The surface this nanobody covers is mostly loop, bordered by a few strand residues and one helix residue. It belongs to a putative pterin-4-alpha-carbinolamine dehydratase from Actinomycetota.

Target sequence: MRRGWRTRGTRSDYLSDALAVLGGWTQDGVQLKRVLLCDDSQHADLTERIKVAADTLHVRPQINRTDGHTQILLGTPDGDPITDGDVTLAARIEDAYRTVVGPH

Starting nanobody: EVQLVESGGGLVEAGGSLRLSCVASGLTFSSAAMAWFRQVPGQEREFVSHISRIRGKTYYADSVKGRFTISRDNAKNAMYLQMNELKPDDTAVYYCAATITRSYDIDDPDSYDFWGQGTQVTVSS

Computed backbone of the complex, before any changes:
Amino acid sequence: MRRGWRTRGTRSDYLSDALAVLGGWTQDGVQLKRVLLCDDSQHADLTERIKVAADTLHVRPQINRTDGHTQILLGTPDGDPITDGDVTLAARIEDAYRTVVGPH
Amino acid sequence: EVQLVESGGGLVEAGGSLRLSCVASGLTFSSAAMAWFRQVPGQEREFVSHISRIRGKTYYADSVKGRFTISRDNAKNAMYLQMNELKPDDTAVYYCAATITRSYDIDDPDSYDFWGQGTQVTVSS
Repeated sequence: MRRGWRTRGTRSDYLSDALAVLGGWTQDGVQLKRVLLCDDSQHADLTERIKVAADTLHVRPQINRTDGHTQILLGTPDGDPITDGDVTLAARIEDAYRTVVGPH
Repeated sequence: EVQLVESGGGLVEAGGSLRLSCVASGLTFSSAAMAWFRQVPGQEREFVSHISRIRGKTYYADSVKGRFTISRDNAKNAMYLQMNELKPDDTAVYYCAATITRSYDIDDPDSYDFWGQGTQVTVSS
């Protein structure tokens, strides 16, 4: 009996599906992008929280401030496949964002 | 504990060649992205070249493209920088750097977790 290679999937296919469940993340090839609405103070707080989380995961995101938004990019210039670390960081970024913009 | 040790620096006349080596202990190069940086006293470290972890793609600063070649030999746990057509402006301390961190910013020293002690390259006119 031949096992379907698609039912076991590649690690990349599984990670892309997990990322899609988080919502809000755009995947262009192997680049992951998130754009978050926040003010300057929230951007600073979010950036600090993201950097702390990223250090433990061996991922260094690009974090840019655009008018009223924070843009976050994950990936490498080589186009390396996404990893468990990328997906974990994306989840922690979503948690951090909720904390930063949520009621206290 | 990770250690990176550079060697192969020295004095060379302009137009000459040198080959730098970087040997690691405590880190398997096949699982790391590697780079060379250089520094002139009083200036920040300058990106020279990078070799990626998985596909071995190479990247170079514009000032060294076509003259320098980065490579690695995973069996010897070593990385090399072949420097040809050397110019006085290439005079610097050259540093080996390595990382297991994923980043777009391959030319930023902050992207690298491990550093060697440096080897002096001096190019006379």

All structures and rankings here are predictions about the interface, untested by experiment. Residues are numbered sequentially along each chain, without an antibody scheme.

Two binder loops make the starting contacts. CDR2 meets the target's Pro77, Asp78 and Asp80. CDR3 runs along target His58 to Gln62 and reaches Gln31, the loop beginning at Gly75, and helical Asp86. Each round alters the working design, meaning the best so far.

Round 1 swaps two CDR3 residues, Y104D and I106L, and ranks worse than the start. Binder Tyr104 hydrogen-bonds to target Gln31 and lies against Gln62 and Gly75 to Pro77, while binder Ile106 touches that same proline. The variant cannot be placed reliably, perhaps because a short, charged aspartate cannot cover the ring's footprint.

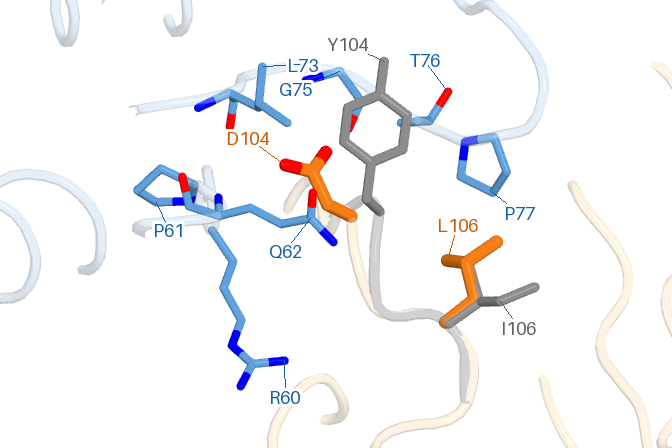
Y104D and I106L are overlaid on the earlier pose near target Gln62 and Pro77, with old side chains gray, new ones orange and target residues blue. Only one of the repeated predictions is pictured each time, with dashes for its possible hydrogen bonds; the text follows the consensus of the predictions, so the two can differ.

Round 2, I54S in CDR2 with D105R in CDR3, ranks far better and becomes the working design. Binder Ile54 merely rests against target Asp80, whereas serine hydrogen-bonds to it, plausibly a better match for a carboxylate. Binder Arg105 leans on target Gln62, giving up the aspartate's hydrogen bond there and its salt bridge to target Arg60. Nearby, binder Ser103 and the Tyr104 backbone gain hydrogen bonds to that arginine, although some CDR3 packing is lost. Either swap could drive the gain.

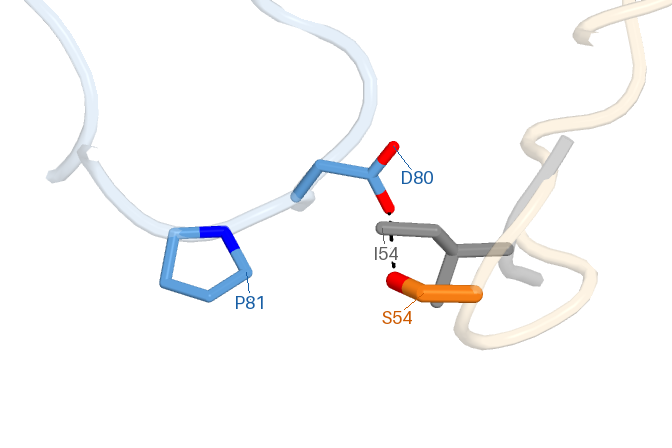
I54S is shown beside target Asp80 and Pro81.

Round 3 combines R53Y, S54Y and R102M and ranks far worse. In the working design, binder Arg53 and Ser54 both engage target Asp80. In CDR3, Arg102 forms a salt bridge with target Asp86 and a hydrogen bond to the Pro81 backbone. Removing two positive charges from beside this acidic surface may explain why no dependable pose emerges.

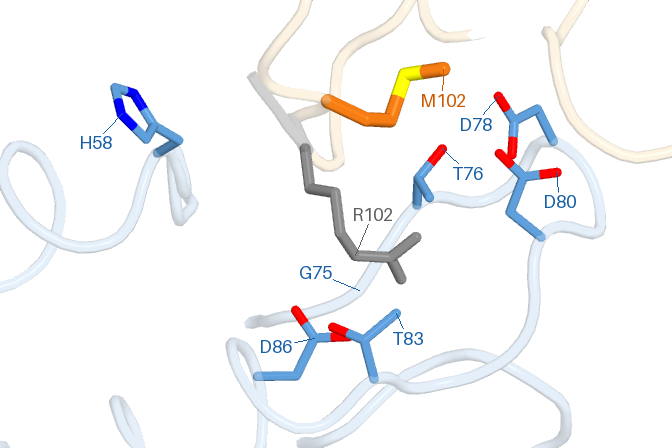
R102M is overlaid on the earlier pose near target Thr83 and Asp86.

With R53H, S54N and I100D, round 4 ranks far worse. Binder Ile100, in CDR3, has no lasting contact to lose, but a mostly neutral histidine is unlikely to keep binder Arg53's salt bridge to target Asp80. This is only an inference, since the variant's position is uncertain.

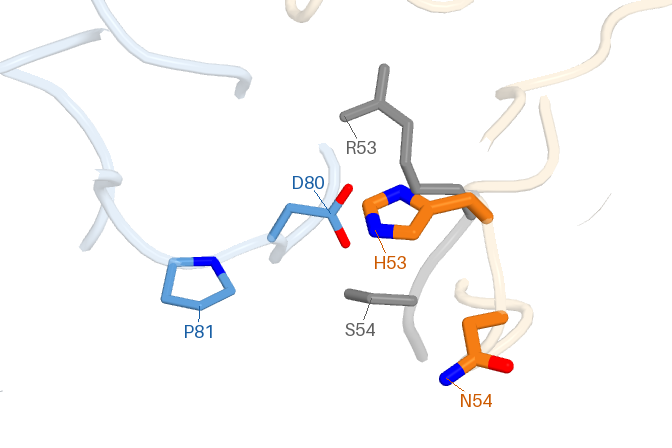
S54N and R53H are overlaid on the earlier pose by target Asp80 and Pro81.

Round 5 makes the CDR3 swaps R102Y and D113L, and the result ranks far worse. Each removes a salt bridge, from binder Arg102 to target Asp86 and from binder Asp113 to target Arg60. Neutral replacements cannot restore either pairing, which may be why the complex is poorly defined.

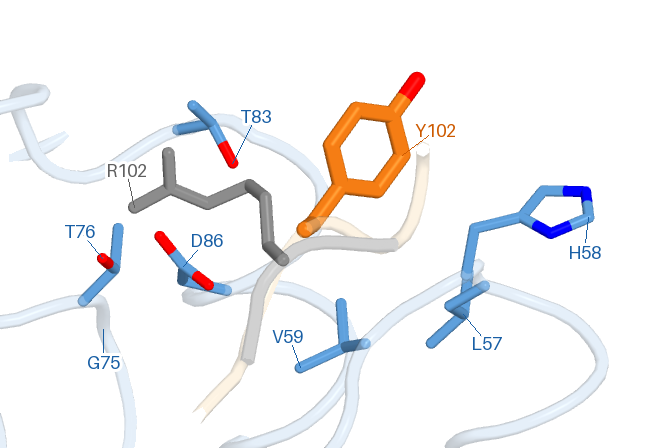
R102Y is overlaid on the earlier pose among target His58, Thr83 and Asp86.

S52H and Y104F, in round 6, rank far worse. Binder Tyr104 now nestles among target Gln31, Pro61, Gln62, Leu73 and Leu74. Phenylalanine keeps the ring but lacks the hydroxyl to bond with that Gln31, while histidine may crowd target Asp78, where CDR2's small Ser52 sits. No trustworthy pose is available to check either idea.

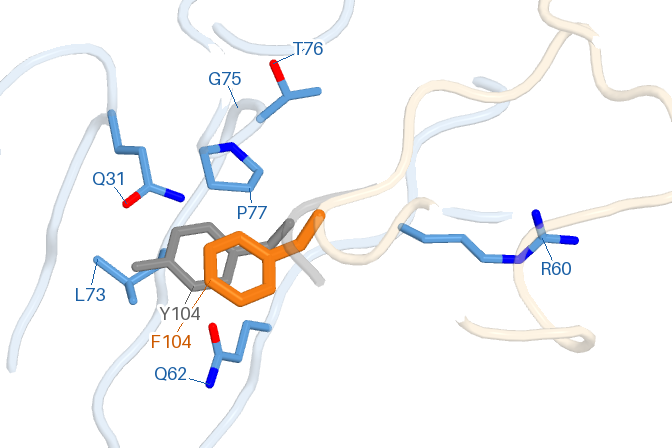
Y104F appears with target Gln31, Gln62 and Leu73.

Round 7 brings S52T, S54K and Y104L, ranking far worse. Lysine could in principle pair with target Asp80, yet the binder finds no settled placement. Leucine offers neither the flat ring nor the hydroxyl of binder Tyr104, and threonine adds bulk beside target Asp78, so several causes are plausible.

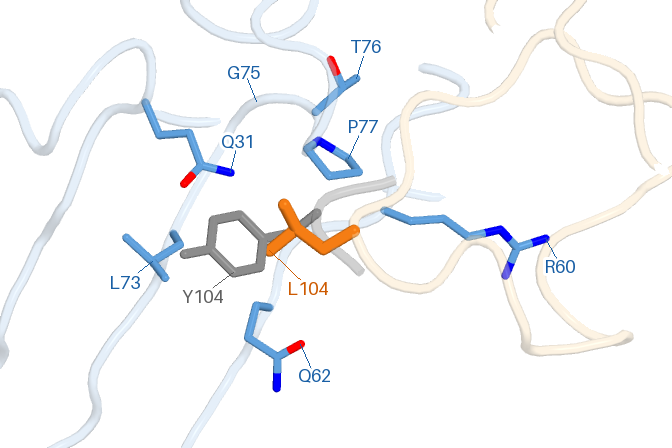
Y104L is drawn near target Gln31, Leu73 and Gly75.

In round 8, Y104Q and S111Q together rank far worse. Glutamine can form hydrogen bonds but probably cannot reproduce binder Tyr104's broad packing. CDR3's Ser111 holds target Arg60 through a backbone hydrogen bond, so that swap's effect is harder to read, especially with the new contacts unresolved.

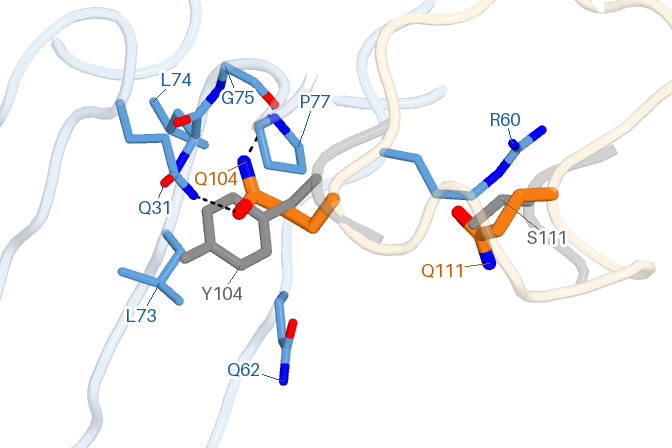
Y104Q and S111Q appear with target Gln31, Arg60 and Gln62.

Round 9 swaps neighbours in CDR3, D110L and S111W, and ranks far worse. Binder Asp110 only grazes target Arg60, next to the bond from binder Ser111. Two bulky hydrophobic groups may suit this charged spot poorly or reshape the loop, but the modelled arrangement is too uncertain to tell.

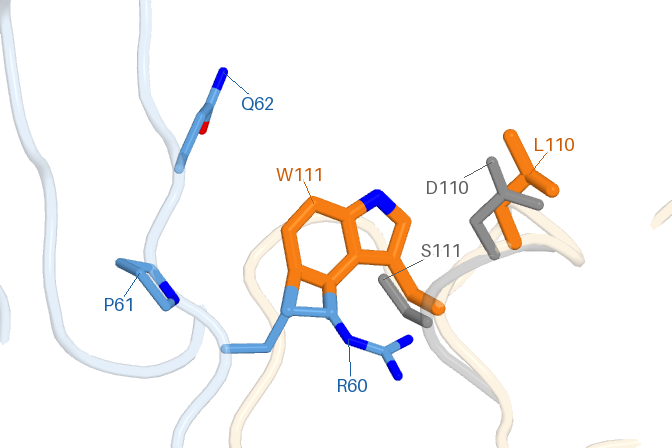
S111W and D110L are shown by target Arg60, Pro61 and Gln62.

For round 10, the swaps are Y59N, Y104M and S111D, and the design ranks far worse. In CDR2, Asn59 hydrogen-bonds to target Asp78 but loses the tyrosine's hold on Pro77. Binder Met104 still fits against the target strands, without the hydrogen bonds to Gln31, Arg60 and Gly75. Binder Asp111 gains a salt bridge to target Arg60 as binder Ser103 loses its hydrogen bond there. The new polar contacts apparently do not repay the losses.

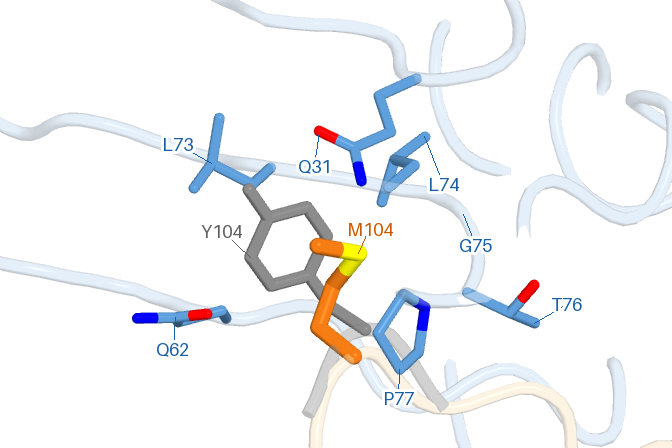
Y104M sits among target Gln31, Gln62, Leu73 and Leu74.

Round 11, with S52E, Y59I and S111G, ranks far worse. Glutamate puts negative charge near target Asp78, isoleucine removes the ring lying on target Pro77, and glycine may loosen CDR3 near target Arg60. Any of these could account for the lack of a clear binding mode.

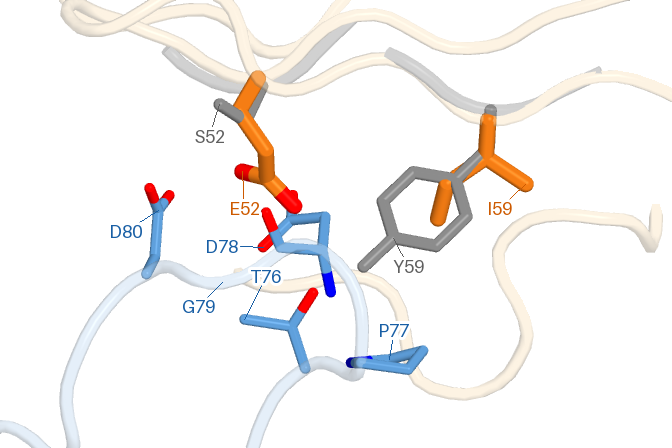
S52E and Y59I are overlaid on the earlier pose beside target Pro77 and Asp78.

The round 12 swaps, S52N, T99S and T101V, rank far worse. In CDR3, Thr101 lies along target His58, Val59 and Arg60, while binder Thr99 hardly reaches the arginine. Valine keeps threonine's shape without its hydroxyl, and asparagine enlarges binder position 52. The old contacts do not clearly explain why such modest changes leave the pose uncertain.

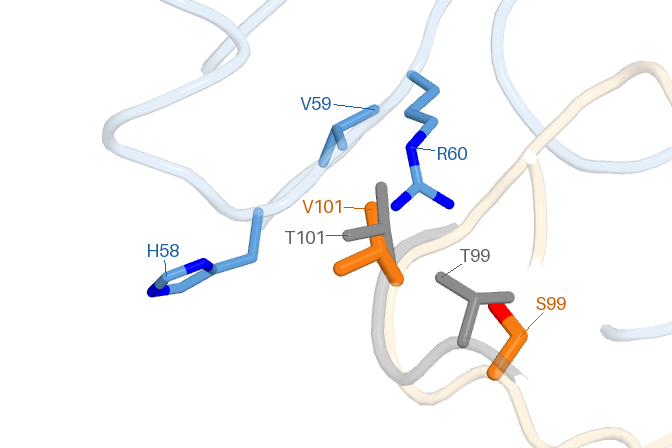
T101V and T99S are drawn along target His58, Val59 and Arg60.

Round 13 introduces S52G, Y59F and D108K and ranks better, so all three enter the working design. Binder Phe59 stays against target Pro77 and Asp78 without tyrosine's hydrogen bond, suggesting that the ring matters more than the hydroxyl. Binder Gly52 only brushes target Asp78, and CDR3 position 108 has no persistent contact before or after. Binder Ser103 gains a backbone hydrogen bond to target Thr76, possibly through a small resettling that cannot be credited to one swap.

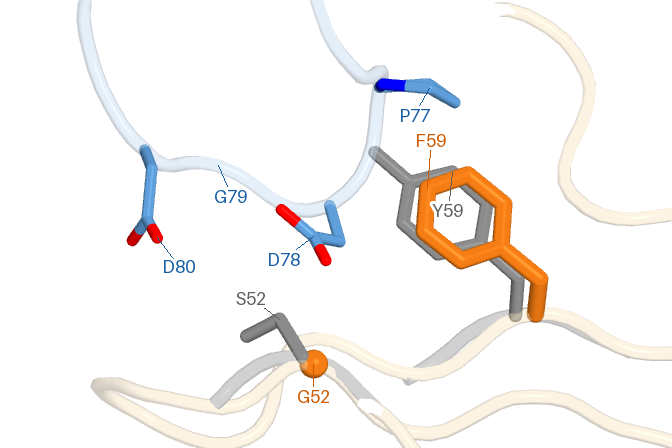
Y59F and S52G appear beside target Pro77 and Asp78.

Round 14 tries S54G, R102S and S103T, which rank far worse. Glycine has no hydroxyl for target Asp80, serine cannot replace the salt bridge to target Asp86, and threonine adds a branch beside target Arg60. The binder's placement becomes doubtful, plausibly from these combined changes.

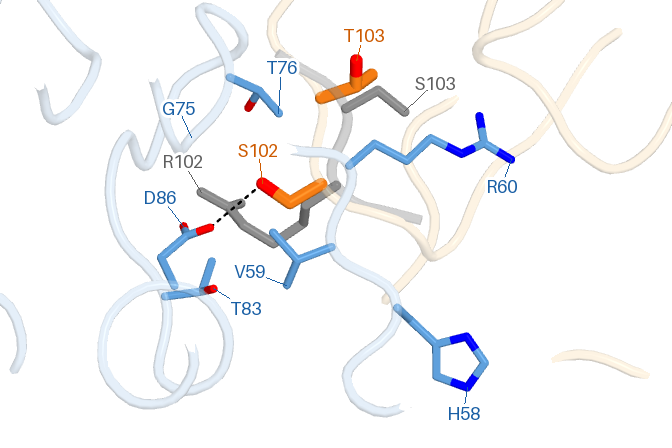
R102S and S103T are shown with target Arg60, Thr76 and Asp86.

S103Y, Y104F and R105Q make up round 15, which ranks far worse. Binder Arg105 only skims target Gln62, so likelier causes are a large ring replacing binder Ser103 against target Arg60 and the missing hydroxyl near target Gln31. The prediction yields no firm geometry to confirm this.

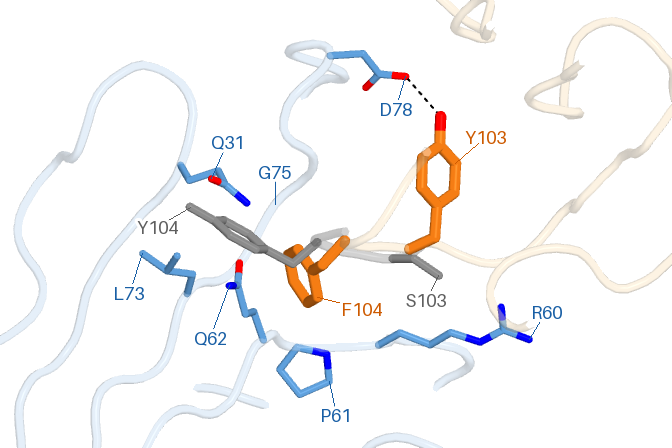
Y104F and S103Y are drawn near target Gln31, Arg60 and Gln62.

Round 16 pairs S103D with D113N and ranks far worse. Binder Asp103 forms a salt bridge with target Arg60, but the one from binder position 113 disappears, as do serine's hydrogen bonds to target Arg60 and Thr76. Binder Tyr104 also loses its backbone bond to the arginine, and binder Thr101 its packing there. Relocating the charge seems to disturb the loop's fit.

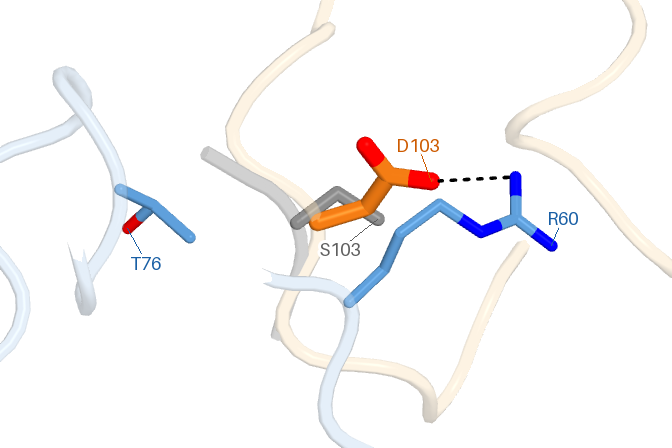
S103D appears with target Arg60 and Thr76.

The best design overall comes from round 13 and carries S52G, I54S, Y59F, D105R and D108K. It ranks far better than the start, with a moderately confident predicted interface.

Final sequence: EVQLVESGGGLVEAGGSLRLSCVASGLTFSSAAMAWFRQVPGQEREFVSHIGRSRGKTFYADSVKGRFTISRDNAKNAMYLQMNELKPDDTAVYYCAATITRSYRIDKPDSYDFWGQGTQVTVSS

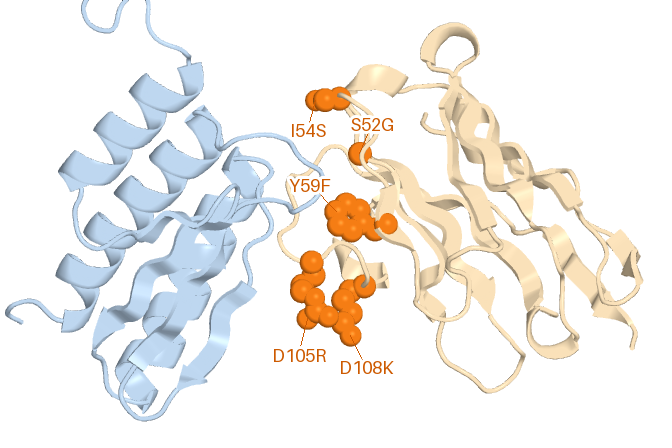
The whole final complex shows the target in pale blue and the binder in pale orange, with side chains that differ from the start as orange spheres.

Because swaps always come in groups, preferences at single positions remain inferences. The predictions favor a CDR3 whose backbone pairs with target His58, Arg60 and Gly75. On it, Arg102 supplies a long, positive side chain for target Asp86, and binder Tyr104 offers a ring for the strands and a hydroxyl for target Gln31. Binder Thr101, the small Ser103 and Ser111, and acidic Asp113 surround target Arg60.

In CDR2, they favor a very small residue at 52, serine at 54 for target Asp80, and an aromatic ring at 59 over target Pro77, with binder His50 and Lys57 meeting target Asp78. They disfavor replacing binder Arg102 or Tyr104, enlarging binder positions 52, 103 or 111, and adding a salt bridge to target Arg60 at the cost of the hydrogen bonds already around it.